Interviewer: The target is a DUF7455 domain-containing protein from Actinomycetota: MSSQITMEQTPLNSLDRCDRCGAQAYVRAILVSGGQLLFCSHHAKSYAEGLKPVAAVIQDETQKLANQAAN

The starting antibody Fv is: VH: QVQLKQSGPGLVAPSQSLSITCTVSGFSLADSDISWVRQPPGKGLEWLGVIEDDDFKFYNSALKSRLTISKDNSKSQVFLKMNSLQSEDTARYYCASIDKKIYAMEYWGQGTSVTVSA VL: DVLMTQSPLSLPVSLGDQASISCRSSQSLYNGLLGQGLEWYLQKPGQSPKLLIYKGSNRASGVPNRFSGSGSGTDFTLKISRVEAEDLGVYYCFQSNKYPDTFGGGTKLEIK

Predicted complex (target, then binder):
């Protein structure tokens, strides 16, 4: 059995801050424990492997960075 | 065997700059984070900043404008530079490596004693 | 910045006593990825700091089992079940949850 659960969450904005460094967050990890972590693009990459066993949902909005750079 | 060996000046004139080198062996700087910590005489430990394995840097909020941390992976060296030194910057300065499995400062240099006096 | 408050400032003991050192953070240190972002360090006179406890309760390699860390959220405790002479020095708690990382003020463990 294989199931992929994709859950839409409230969009991230400039008020959402990385839990490690305080920069604008572009990734939200919803944890199997029920909490959440917010990450900037840098720390989302840094913690990607550590997040795999503890994250139920990854809401990745880093495409906003690519869209902003194109403007 | 992991080692962090520090070098740098012991005596610095006021308003001048401090440069300390931390030379590491037994692990790769490309895979490690390095923190800097200082301790004024008779006082507690103060975190100064970190350079992450991919060169991202984060600093103590009060000292940010005066600090630069950098590294040269090929020489296994990490550098601390601090500008505009005053007497309150007299301290022992340490580098420490952060183990990525435990995310803590597991290995420490011997420290560099820096005195700021005219 | 996360403020770390240690107590007591000085803890006089006799050898063989149990010792207990408190650390409180100004905000929760729980991180679902890393656990408790709380560490304990011992600095003996004339030496570099040494890691004792990481992630709130895990003993570092080579640390005797008479050392134990406990607590969660904002309140943390380091206990030494039977103090030995080699345990004397200054103990620091440290948060590594949010940059800038910060130390507590230290607790000096000393003989009565």

Where do they meet?

Designer: The heavy chain (HC) faces helical H42, H43 and Y47. The light chain (LC) holds the D19–C21 loop and reaches L37, Y47 and L51. Residues without a chain label are the target's, and numbering is sequential along each chain. All structures and outcomes here are computed, not measured.

Interviewer: Each step mutates the template, our best design so far. HC F56 in CDR-H2 lies against H42. Does F56→L strengthen or weaken the predicted complex?

Designer: Neither, so the template stays. Leucine also rests on H42, suggesting that an aromatic ring is optional.

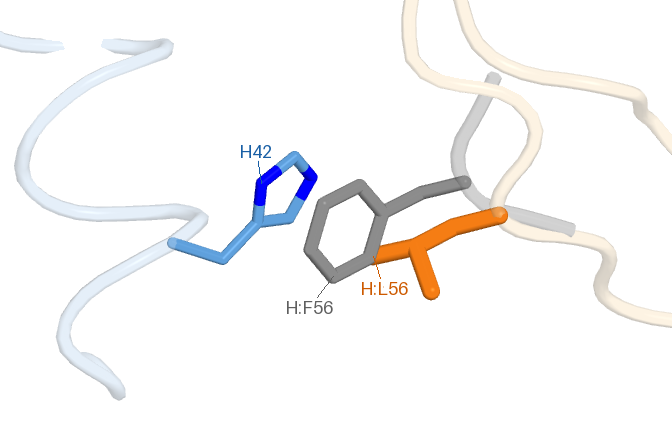
HC F56→L beside H42, with the old side chain gray, the new one orange and the target blue. Here and below, any dashes link polar atoms that lie close in one sampled model; the text goes by what most predictions agree on, which may be fewer bonds.

Interviewer: HC E52 hydrogen-bonds to H42 and H43, and HC Y103 in CDR-H3 touches Y47. Would ordering E52→Y with Y103→A give me a better binder?

Designer: No, a far worse one is predicted, with no reliable pose. Losing a carboxylate suited to both histidines may be responsible, but neither mutation is isolated.

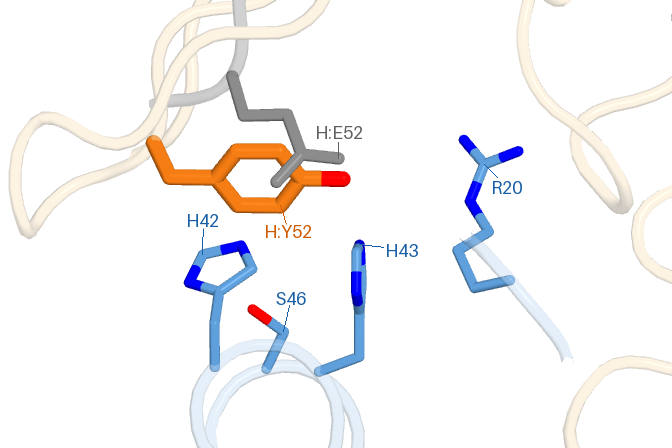
HC E52→Y with R20, H42, H43 and S46.

Interviewer: Next are LC G32→S, L33→Q and D101→S. G32 has no stable contact, L33 meets Y47 and L51, and D101 salt-bridges R20. Does the combination gain affinity?

Designer: No, predicted affinity falls, and the pose is uncertain. Giving up both a hydrophobic contact and a charge pair plausibly hurts.

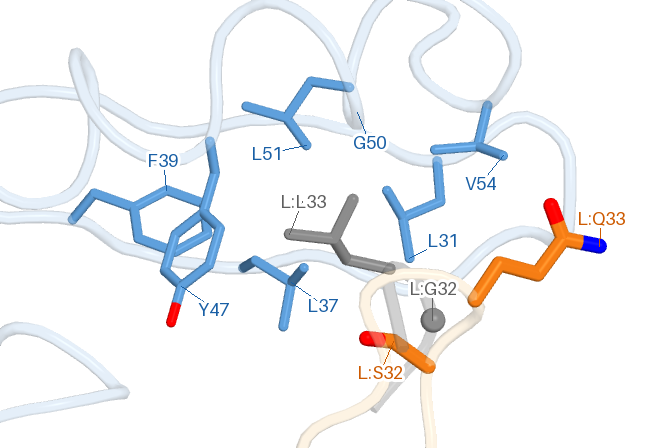
LC L33→Q and G32→S near L37, Y47 and L51.

Interviewer: Is binding diminished by HC Y103→H alone, replacing the tyrosine against Y47?

Designer: No, predicted binding is enhanced, and this becomes the template. Histidine makes no steady contact, and LC K98 loses its bonds to D19, so the contacts don't explain the gain.

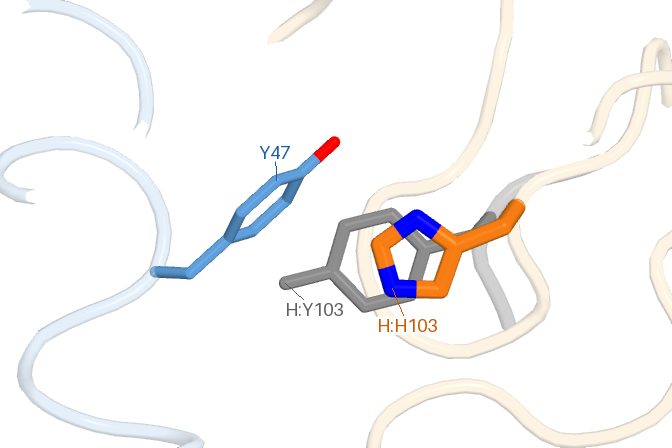
HC Y103→H beside Y47.

Interviewer: HC F58 sits on C21 and H43, while LC N97 in CDR-L3 grazes D19 and R20. Do F58→Y and N97→Q strengthen or weaken the complex?

Designer: They strengthen it in the model, and both carry forward. Tyrosine keeps the packing and adds a hydrogen bond to H42, while LC Q97 bonds to R20 through its backbone. Either could account for the gain.

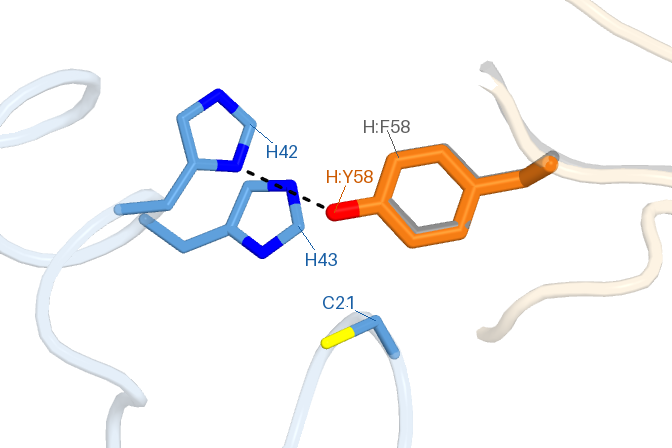
HC F58→Y with C21, H42 and H43.

Interviewer: HC Y58→F removes that hydroxyl, and LC N31→S shortens a CDR-L1 residue touching L37. Would ordering the pair get me a better binder?

Designer: No, the prediction is far worse. The H42 bond disappears and serine loses hold of L37, although LC Y30 now reaches it. Both losses may contribute.

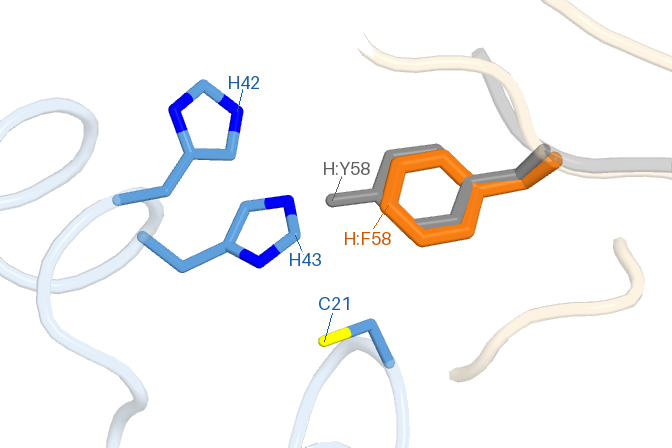
HC Y58→F with C21, H42 and H43.

Interviewer: HC D54 hydrogen-bonds to H42, LC L34 touches Y47, and LC Q97 has its backbone bond to R20. Do D54→E, L34→F and Q97→L together gain affinity?

Designer: Yes, predicted affinity improves, and all three enter the template. The longer HC E54 salt-bridges K45, LC F34 lies against Y47, and LC L97 keeps the backbone bond. LC L33 also reaches F39, and LC K98 regains D19. Charge pairing and aromatic packing probably help, though the credit can't be divided.

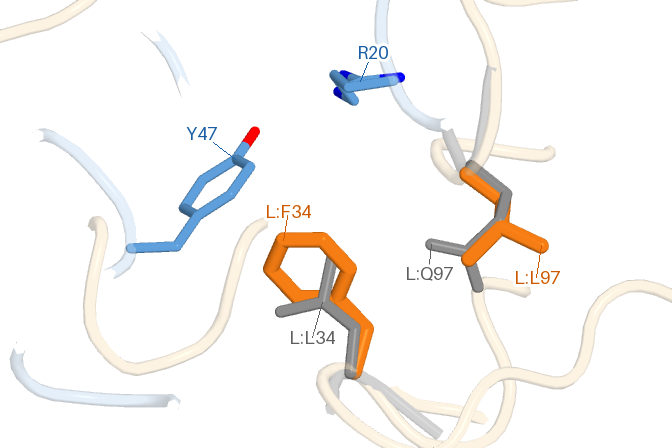
LC Q97→L and L34→F with R20 and Y47.

Interviewer: HC H103 only brushes R20, LC F34 meets Y47, and LC L97 bonds to R20. Is binding diminished by the reversions H103→Y, F34→L and L97→N?

Designer: Yes, it is predicted to drop. HC Y103 recovers Y47, but LC L34 shifts to G50 and L51, LC N97 lacks the backbone bond, and LC N31 leaves L37. The light chain's fit seems to suffer.

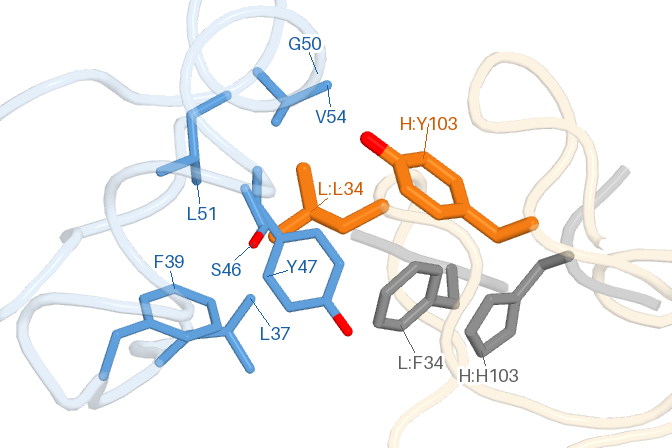
LC F34→L and HC H103→Y near Y47, G50 and L51.

Interviewer: Does HC H103→D, at that faint R20 contact, strengthen or weaken the complex?

Designer: Neither, by prediction, so histidine stays. Aspartate forms no lasting contact despite the arginine nearby. This position apparently needn't grip the target.

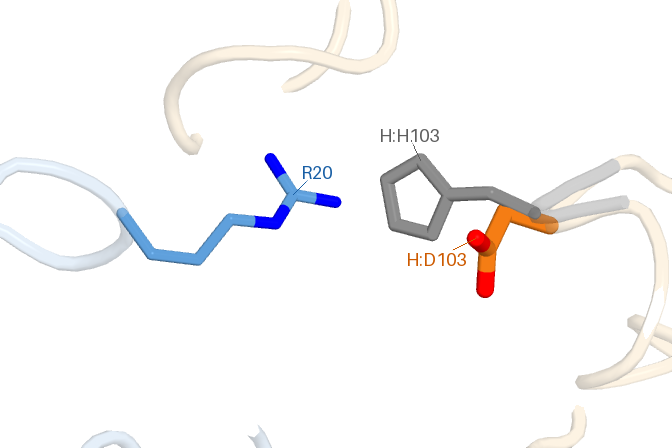
HC H103→D near R20.

Interviewer: HC F56 rests on H42, and LC S96 bonds to R20 through its backbone. Would ordering F56→I with S96→G give me a better binder?

Designer: No, a worse one is expected. Both contacts survive, but LC L33 loses F39. Glycine may loosen the loop, or the branched isoleucine may fit less well than leucine did.

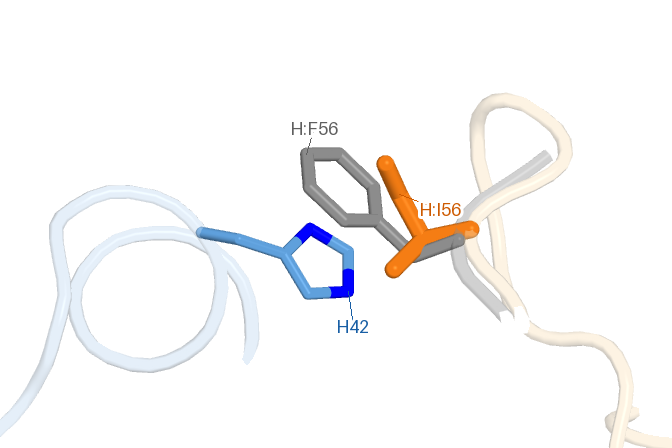
HC F56→I beside H42.

Interviewer: LC S96 and L97 make backbone bonds to R20, and LC K98 hydrogen-bonds and salt-bridges to D19. Do S96→W, L97→Y and K98→W gain affinity?

Designer: No, predicted affinity falls sharply. LC W96 keeps its bond, but the other two only skim the target. New contacts from LC L33 to L37 and LC Y99 to R20 don't compensate. Bulky rings probably suit this charged loop poorly.

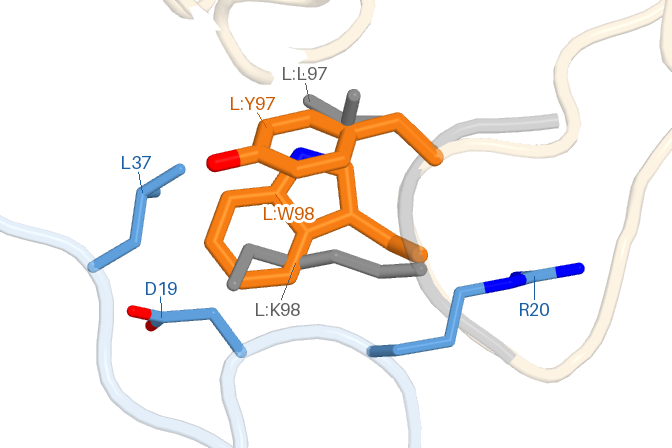
LC K98→W and L97→Y with D19, R20 and L37.

Interviewer: LC G32 grazes L31 and V54 on the target, and LC L97 holds R20 by its backbone. Is binding diminished with G32→T and L97→R?

Designer: Yes, greatly, in the model. Threonine settles against the target's L31, and arginine pairs with D19, but LC K98 loses D19 and LC L33 loses F39. The new salt bridge seems merely to replace the old one, and CDR-L1 may need glycine's flexibility.

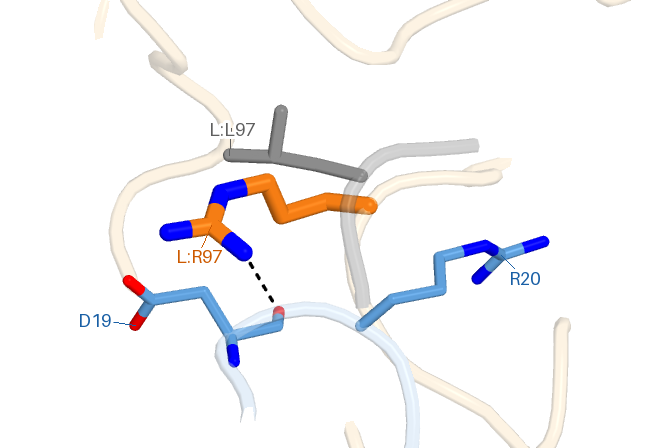
LC L97→R with D19 and R20.

Interviewer: Consider HC D53→S with LC S96→Q and Y99→W. D53 brushes H42, S96 bonds to R20, and Y99 covers R20 and C21 while bonding to R20 backbone to backbone. Stronger complex or weaker?

Designer: Much weaker, as modelled. Tryptophan preserves tyrosine's contacts, but LC Q96 loses its bond and HC S53 has no steady partner. The K45 salt bridge, the F39 contact and LC K98's hydrogen bond also go, suggesting a disturbance across the interface.

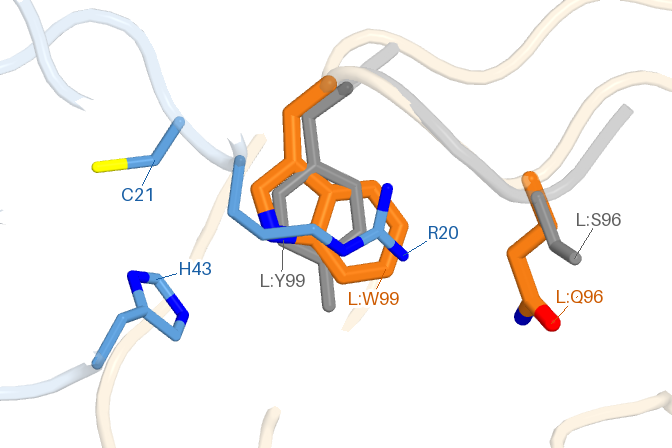
LC Y99→W and S96→Q with R20, C21 and H43.

Interviewer: HC E52 bonds to both histidines, HC F56 touches H42, and LC Y99 covers R20 and C21. Would ordering E52→L, F56→Y and Y99→R improve my binder?

Designer: No, it is predicted to be far worse, and no trustworthy pose emerges. Leucine cannot make glutamate's hydrogen bonds, and arginine may repel R20. Both explanations are unconfirmed.

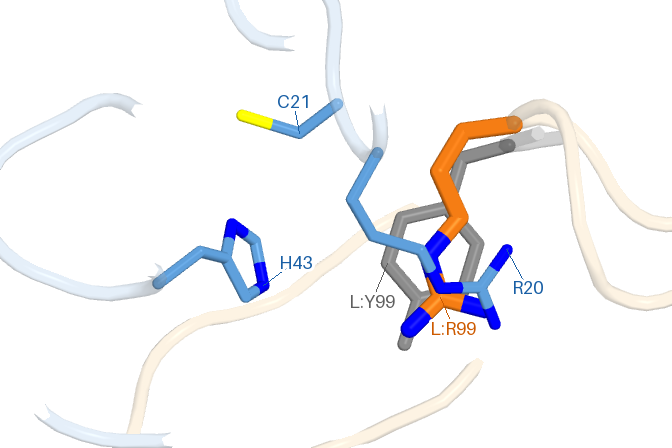
LC Y99→R near R20, C21 and H43, with the variant laid onto the template's pose.

Interviewer: In the current template, HC Y58 lies on C21 and H43, without its earlier H42 bond. Is Y58→E a gain-of-affinity substitution?

Designer: No, predicted affinity is about unchanged, so tyrosine stays. Glutamate hardly reaches C21, but HC F56 picks up C21 and H43, perhaps covering for the missing ring.

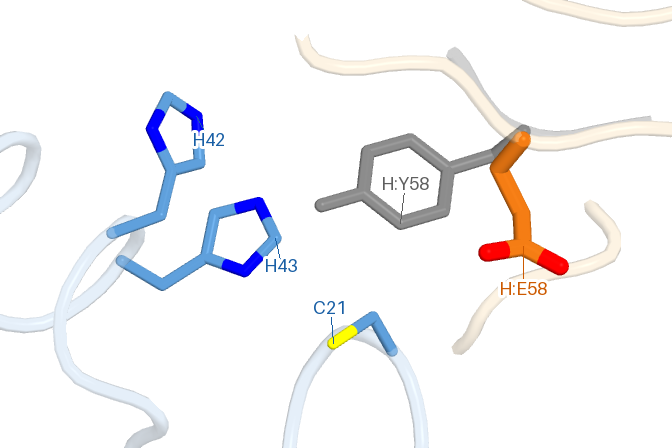
HC Y58→E with C21, H42 and H43.

Interviewer: Which design comes out best?

Designer: The one carrying HC D54→E, F58→Y and Y103→H with LC L34→F and N97→L. Its modelled interface is confident, and its predicted binding is far better than at the start: VH: QVQLKQSGPGLVAPSQSLSITCTVSGFSLADSDISWVRQPPGKGLEWLGVIEDEDFKYYNSALKSRLTISKDNSKSQVFLKMNSLQSEDTARYYCASIDKKIHAMEYWGQGTSVTVSA VL: DVLMTQSPLSLPVSLGDQASISCRSSQSLYNGLFGQGLEWYLQKPGQSPKLLIYKGSNRASGVPNRFSGSGSGTDFTLKISRVEAEDLGVYYCFQSLKYPDTFGGGTKLEIK

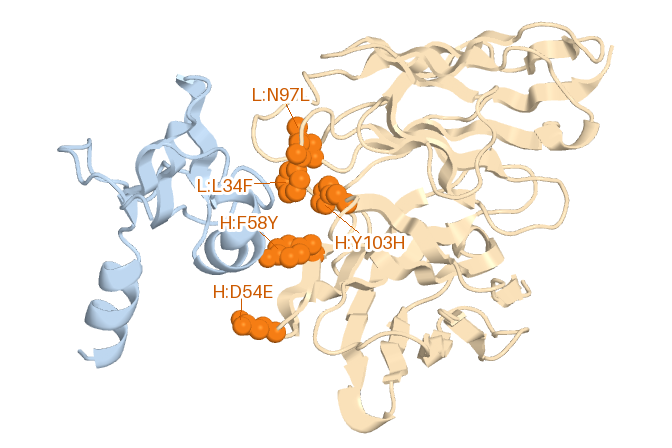
The final complex, with the target pale blue, the binder pale orange and the changed side chains as orange spheres.

Interviewer: What does this target want from a binder?

Designer: The predictions favor acids at HC 52 and 54, facing the histidines and K45, with LC K98 against D19 and LC D101 against R20. LC S96, L97 and Y99 hold R20 through backbone bonds, and the tyrosine also covers C21. The hydrophobic patch from L37 to L51 suits LC N31, L33 and F34.

There is some freedom: HC 56 takes phenylalanine or leucine, HC 58 tyrosine or glutamate, and HC 103 histidine or aspartate in preference to tyrosine. The predictions argue against replacing HC E52 or LC G32, making LC 33 polar, or crowding CDR-L3 with large rings or arginines. Those warnings come from combined mutations, so each is tentative.